Q: The target is a barstar (barnase inhibitor) domain-containing protein from Burkholderiaceae.

Target sequence: MTKVFVDTTEITDWPSFHRVFSHVFGFPAFYGNNMDAFVDCLSYLDDPEAAMTSLHVRPRETLAIQLGAVISFRRRCPDLFEALQDACAFVNWRRTREHEAALVALSYYD

Starting minibinder: MNKRERLEKIYDIILDALEKKKTVEELQEEIKEFLKKNGIPVIIFEEGNEAFLIISDIFQLIFIEADKDDKGKVKEVTILPVQK

The two are predicted to dock like this:
Amino acid sequence: MTKVFVDTTEITDWPSFHRVFSHVFGFPAFYGNNMDAFVDCLSYLDDPEAAMTSLHVRPRETLAIQLGAVISFRRRCPDLFEALQDACAFVNWRRTREHEAALVALSYYD
Amino acid sequence: MNKRERLEKIYDIILDALEKKKTVEELQEEIKEFLKKNGIPVIIFEEGNEAFLIISDIFQLIFIEADKDDKGKVKEVTILPVQK
Repeated sequence: MTKVFVDTTEITDWPSFHRVFSHVFGFPAFYGNNMDAFVDCLSYLDDPEAAMTSLHVRPRETLAIQLGAVISFRRRCPDLFEALQDACAFVNWRRTREHEAALVALSYYD
Repeated sequence: MNKRERLEKIYDIILDALEKKKTVEELQEEIKEFLKKNGIPVIIFEEGNEAFLIISDIFQLIFIEADKDDKGKVKEVTILPVQK
């Protein structure tokens, strides 16, 4: 399973959440800095031609988002933690509706 | 307990296991006991150094994989969330 590391010590609020994830995934300059845009960009991880990310997976491959310092992250930013889980869950649910492999996993790392 | 509350409790159990350096076996037992108390069917199987926990009810599927260190302590837990 391909992994990408996210340093959650850099995330303290919604602006830093979007900044960190857009940097790690290479979201486009028109990225709207909202969770609908986040879900939308992640939904194209297996489609390099869409140019919604610089980081991609192969067909039927799942990307693990490794959350560093996750225990502290959930304590400091419980709403951001919850929103991240919900967004990834929704991306995957849309995939199962289309009989496609899940795109994203979350790896809790401390 | 509704689905949201179940997920929140599962997150609590996982992160507590990481924080307190519990063994993978302790994590497995805590999740199993929680699911049993709540009538949620679970399938568990192991491959190598990993334990697989598949939570299946008619509403969602959650895949939980726990990696361990050389002392059997939980090192990393990977979930595959699915929720409409």

All structures and outcomes here are model predictions, untested by experiment.

The first trial is D67→E + I79→F + L80→H. In the binder's fourth strand, I79 pairs backbones with target L106 and touches Y108, while L80 meets target A102 and A105. D67, in strand 3, has no stable partner. What happens?

A: The modelled interaction gets weaker, so the starting sequence remains the working design. F79 keeps the same contacts and E67 stays unengaged, but H80 loses target A102. Histidine may suit that nonpolar patch poorly, though its effect is not isolated.

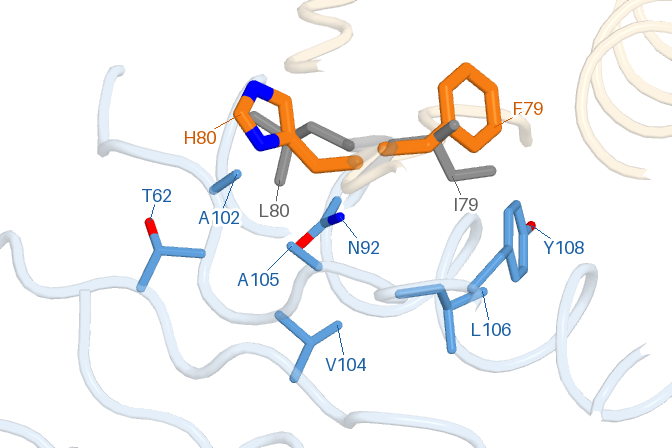
L80→H + I79→F near target A102, A105, L106 and Y108, with old side chains gray, new ones orange and target residues blue. Only one of the repeated predictions is pictured each time, with dashes for its possible hydrogen bonds; some don't hold up in repeat predictions, and the text doesn't count them.

Q: What about R4→Y + Q83→W + K84→I? R4, in helix 1, forms salt bridges with target E82 and D86. At the binder's tail, Q83 bonds to target A89's backbone and K84 touches target W93.

A: The prediction is level. Y4 and I84 only graze the target, while W83 lies against target D86, A89, F90 and W93. Its broad ring may offset the lost bonds.

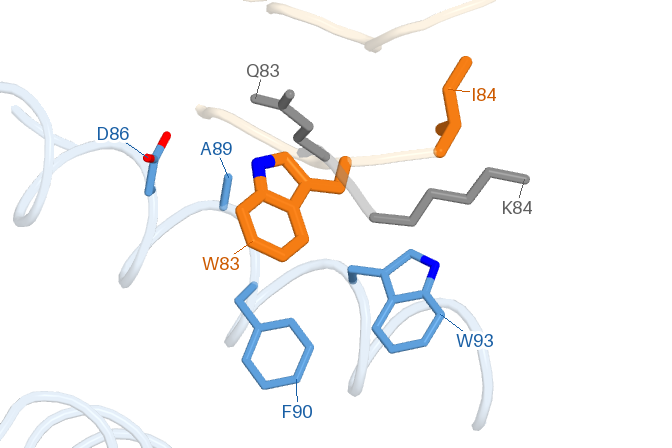
Q83→W + K84→I beside target D86, A89, F90 and W93.

Q: And V77→Y, where strand 4 pairs with target Y108's backbone?

A: No real change is predicted. The pairing survives, presumably because it needs no particular side chain, and binder L18 adds contacts with target I71, Y109 and D110.

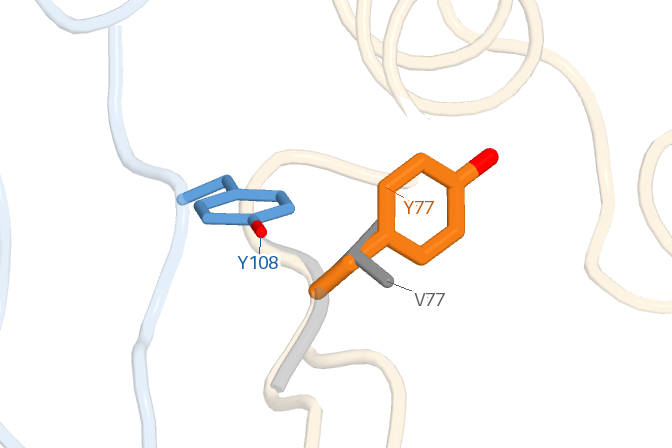
V77→Y beside target Y108.

Q: Next is I14→V + L18→H + K84→E. Both helix 1 residues rest against target Y108, and K84 against target W93.

A: That brings a large predicted loss. V14 hardly reaches target Y108, H18 hydrogen-bonds to that residue's backbone, and E84 still meets target W93. Reduced nonpolar cover for the tyrosine is a plausible cause, although the charge reversal could contribute.

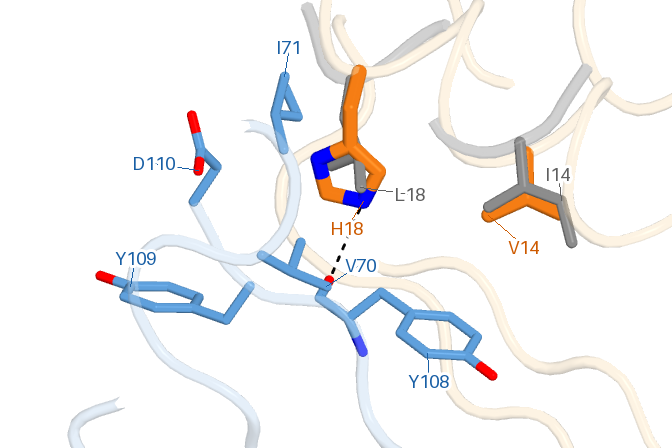
I14→V + L18→H near target V70, I71 and Y108.

Q: How does R4→N + E8→S + E76→T fare? In helix 1, R4 bridges to target E82 and D86, and E8 to target R74 while near E82. In strand 4, E76 bridges to target K3, hydrogen-bonds to Q66 and S107, and touches Y109.

A: It comes out even in the prediction. Those salt bridges vanish, S8 hydrogen-bonds to target R74, and T76 retains only target Y109. Either the bridges add little, or relieving repulsion from target E82 compensates.

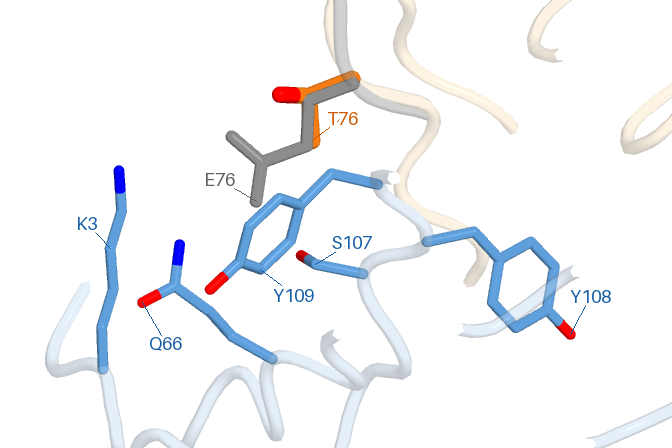
E76→T near target K3, Q66, S107 and Y109.

Q: What of L15→Y + V77→F + K84→Y? L15, in helix 1, nestles among target V70, R74, F81 and Y108. V77 pairs with target Y108, and K84 touches target W93.

A: The modelled interaction gets much weaker. Y15 gives up target V70, F81 and Y108 for I71, and binder Y11 also loses target F81. F77 keeps its backbone bond, while Y84 has no lasting contact. Tyrosine may be too large and polar for leucine's niche, but the other substitutions could share the blame.

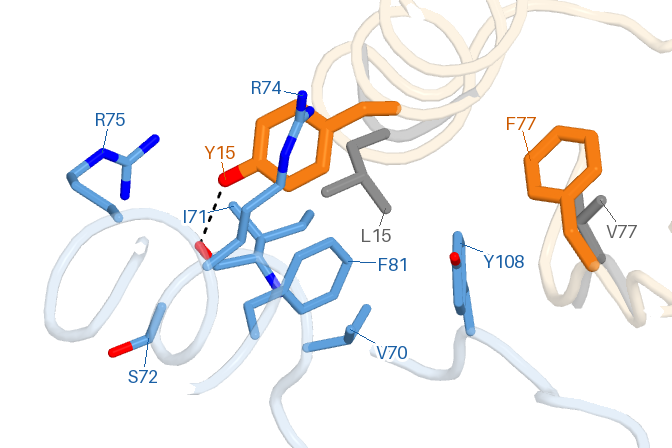
L15→Y + V77→F near target V70, I71, R74, F81 and Y108.

Q: And K84→F alone, at the terminal residue touching target W93?

A: The prediction hardly moves. F84 finds no consistent partner, and binder Q83 picks up target W93, suggesting that the lysine is dispensable.

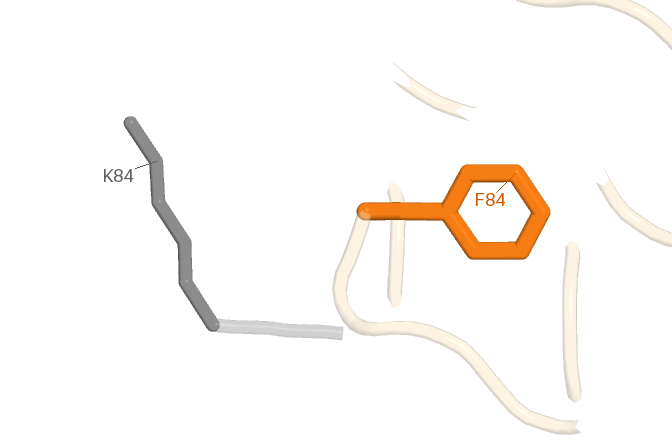
K84→F, with the old binder overlaid on the new pose.

Q: What does L18→V do to the helix's contact with target Y108?

A: The modelled interaction holds steady. V18 only brushes target Y108 and D110, while binder L15 gains target I71. Close packing at position 18 therefore seems optional.

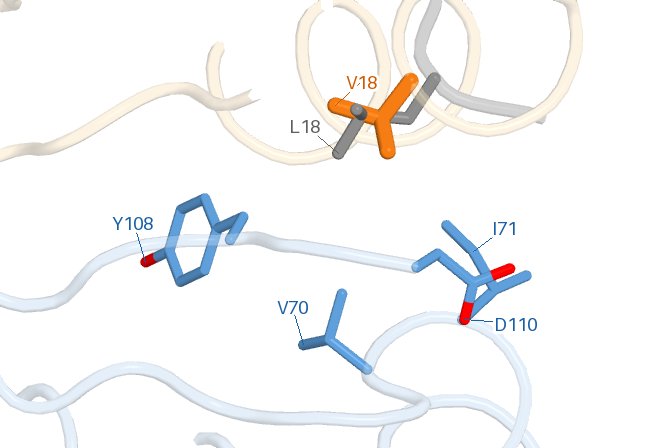
L18→V near target I71, Y108 and D110.

Q: How about Y11→L, where helix 1 meets target F81, Q85 and Y108?

A: It is a predicted tie. L11 keeps target F81 and Y108. Some packing by binder I14, L15 and L80 goes, while binder D67 gains a salt bridge to target K3. Position 11 apparently does not require a ring.

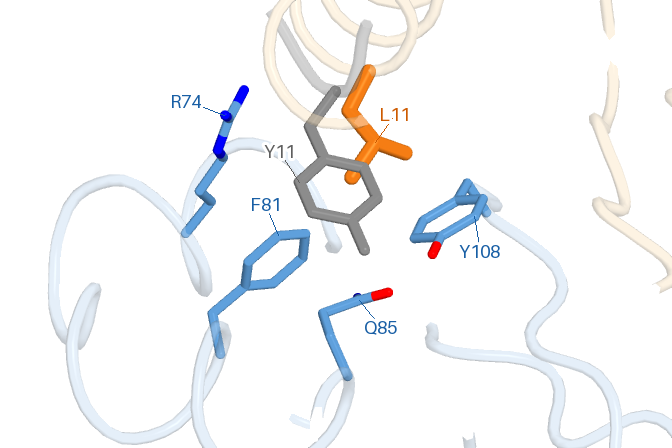
Y11→L beside target F81, Q85 and Y108.

Q: Next comes T78→V + I79→P + K84→R. In strand 4, T78 hydrogen-bonds to target S107, and I79 to target L106's backbone. K84 touches target W93.

A: This falls far behind in the prediction. Both hydrogen bonds disappear, R84 is unengaged, and helix 1 loses some packing against target F81 and Y108. Proline lacks a backbone NH and probably disrupts the strand pairing, though it is not tried alone.

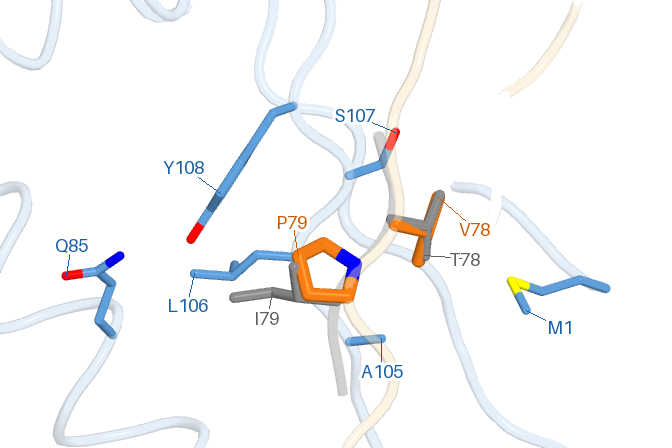
T78→V + I79→P near target L106, S107 and Y108.

Q: And E19→F? This helix 1 glutamate touches target I71 and forms a salt bridge with R75.

A: Neither gain nor loss is predicted. F19 keeps target I71 without the bridge, and binder L15 loses target F81. That charge pair appears nonessential.

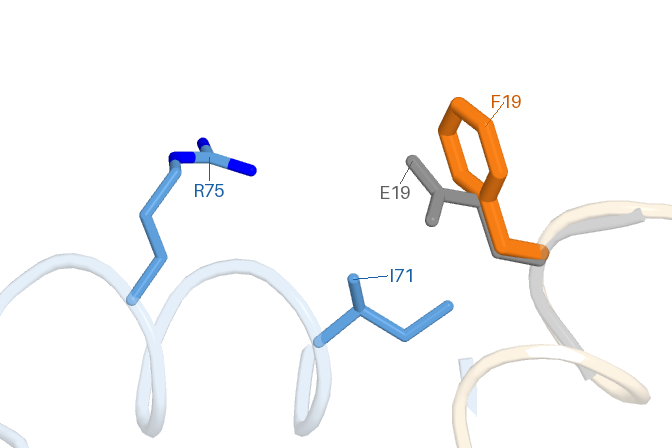
E19→F beside target I71 and R75.

Q: What about I79→W, at the strand position contacting target L106 and Y108?

A: The predicted result is much the same. W79 preserves the backbone pairing, adding packing against target L106 and a hydrogen bond to Y108. The contacts do not explain why this brings no benefit.

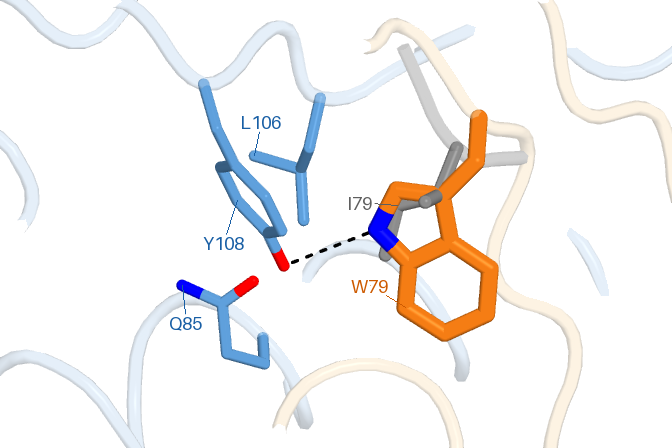
I79→W near target Q85, L106 and Y108.

Q: And T78→S, where the strand hydrogen-bonds to target S107?

A: The modelled interaction is essentially unchanged, and the working design is still the starting sequence. Serine keeps both bond and packing, so threonine's methyl group seems unnecessary.

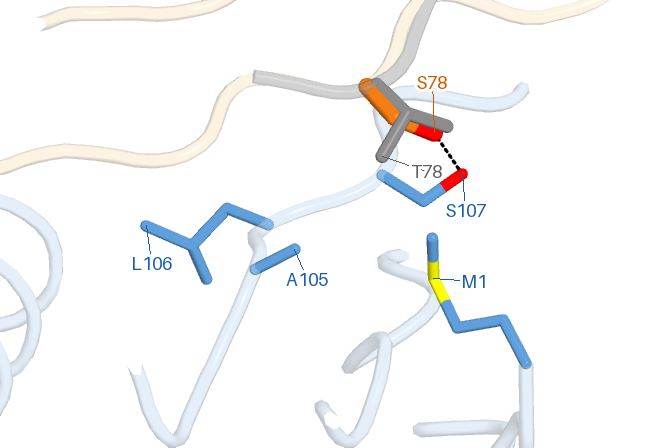
T78→S near target M1 and S107.

Q: What happens with I79→M + P81→Y + Q83→P, all in strand 4? I79 contacts target L106 and Y108. P81 touches target C88 and A89, with a backbone hydrogen bond to N92. Q83 pairs with target A89's backbone.

A: This comes out ahead in the prediction and becomes the working design. M79 keeps its backbone bond but loses target Y108. Y81 retains target A89 and N92, and P83 trades its backbone bond for packing against target A89 and W93. Binder D67 reaches target K3, and binder V82 meets target T96. The tail may fit the target helix better, but no single substitution can be credited.

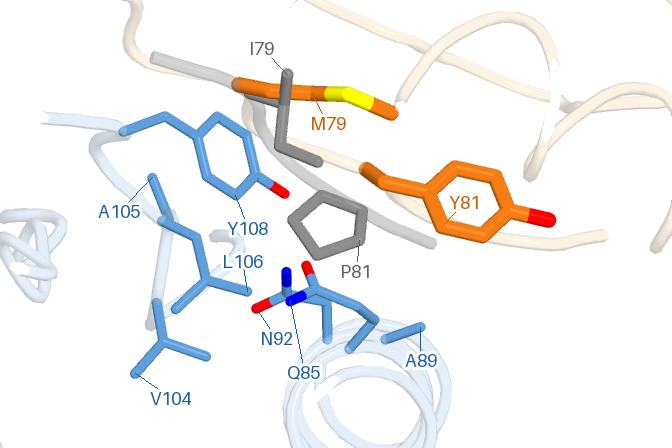
I79→M + P81→Y near target A89, N92, L106 and Y108.

Q: From there, what about R4→G + D12→S + D67→N? All form salt bridges: in helix 1, R4 with target E82 and D86 and D12 with target R74; in strand 3, D67 with target K3.

A: It draws level in the prediction and is not kept. G4 loses contact, S12 hydrogen-bonds to target R74, and N67 only skims target K3. Such bridges may earn little because water competes for the charges.

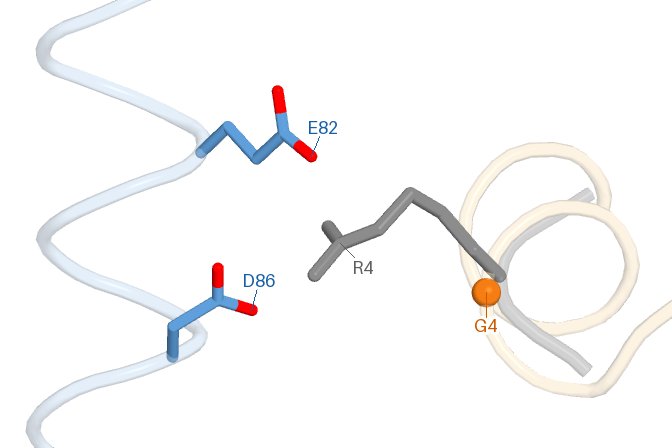
R4→G beside target E82 and D86.

Q: And E50→I + Y81→K + P83→K? E50, in strand 2, has no regular target partner. Y81 contacts target A89 and N92, and P83 target A89 and W93.

A: With no clear predicted difference, the working design stays. I50 remains unengaged. K81 touches target Q85 and keeps the N92 bond, while K83 restores backbone pairing with target A89 and touches F90. Neither tail ring seems uniquely required.

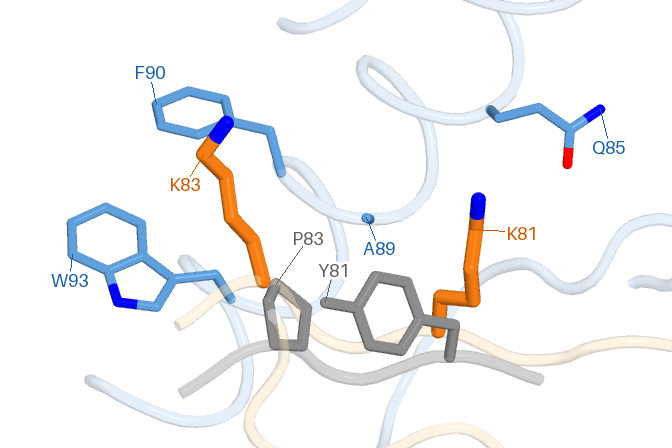
Y81→K + P83→K near target Q85, A89, F90 and W93.

Q: What does Y11→R do? In the working design, this helix 1 tyrosine lies against target F81 and Q85.

A: The modelled interaction gets stronger, and the substitution is kept. R11 contacts target F81 and Y108 and forms a salt bridge with E82, despite the target's positive R74 nearby. Binder L7 gains target Q85, and binder L18 gains target Y109 and D110. Arginine probably supplies the packing that leucine offered here, plus a complementary charge.

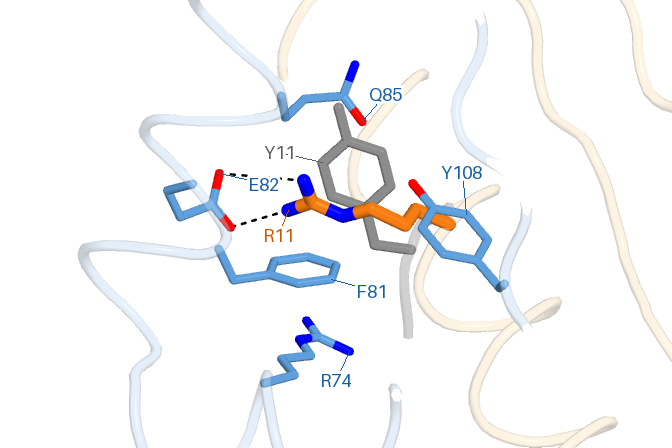
Y11→R near target R74, F81, E82 and Y108.

Q: Which design is best overall?

A: The one carrying Y11→R + I79→M + P81→Y + Q83→P, a large predicted gain over the start.

Final sequence: MNKRERLEKIRDIILDALEKKKTVEELQEEIKEFLKKNGIPVIIFEEGNEAFLIISDIFQLIFIEADKDDKGKVKEVTMLYVPK

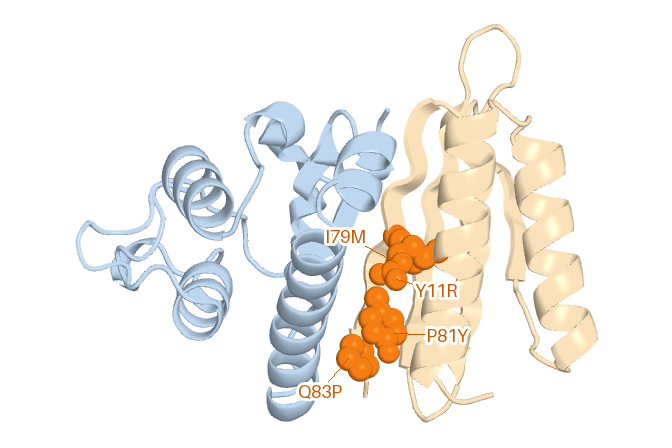
The final complex, with the target pale blue, the binder pale orange and substituted side chains as orange spheres.

Q: What does this target want from a binder?

A: The predictions favor a strand whose positions 77 and 79 pair backbones with target Y108 and L106, alongside a helix covering target F81 and Y108. On that helix, they favor aliphatic side chains at 14 and 15, and arginine at 11 reaching target E82, the only substitution with a predicted gain on its own. On the strand, they favor nonpolar L80 and the combination of M79, Y81 and P83, though 77 and 79 also accept aromatics.

Binder position 84 and the salt bridges from 4, 8, 12, 19, 67 and 76 look replaceable. The changes to avoid, all inferred from combined substitutions, are proline at 79, tyrosine at 15, histidine at 80, and shrinking 14 while making 18 polar.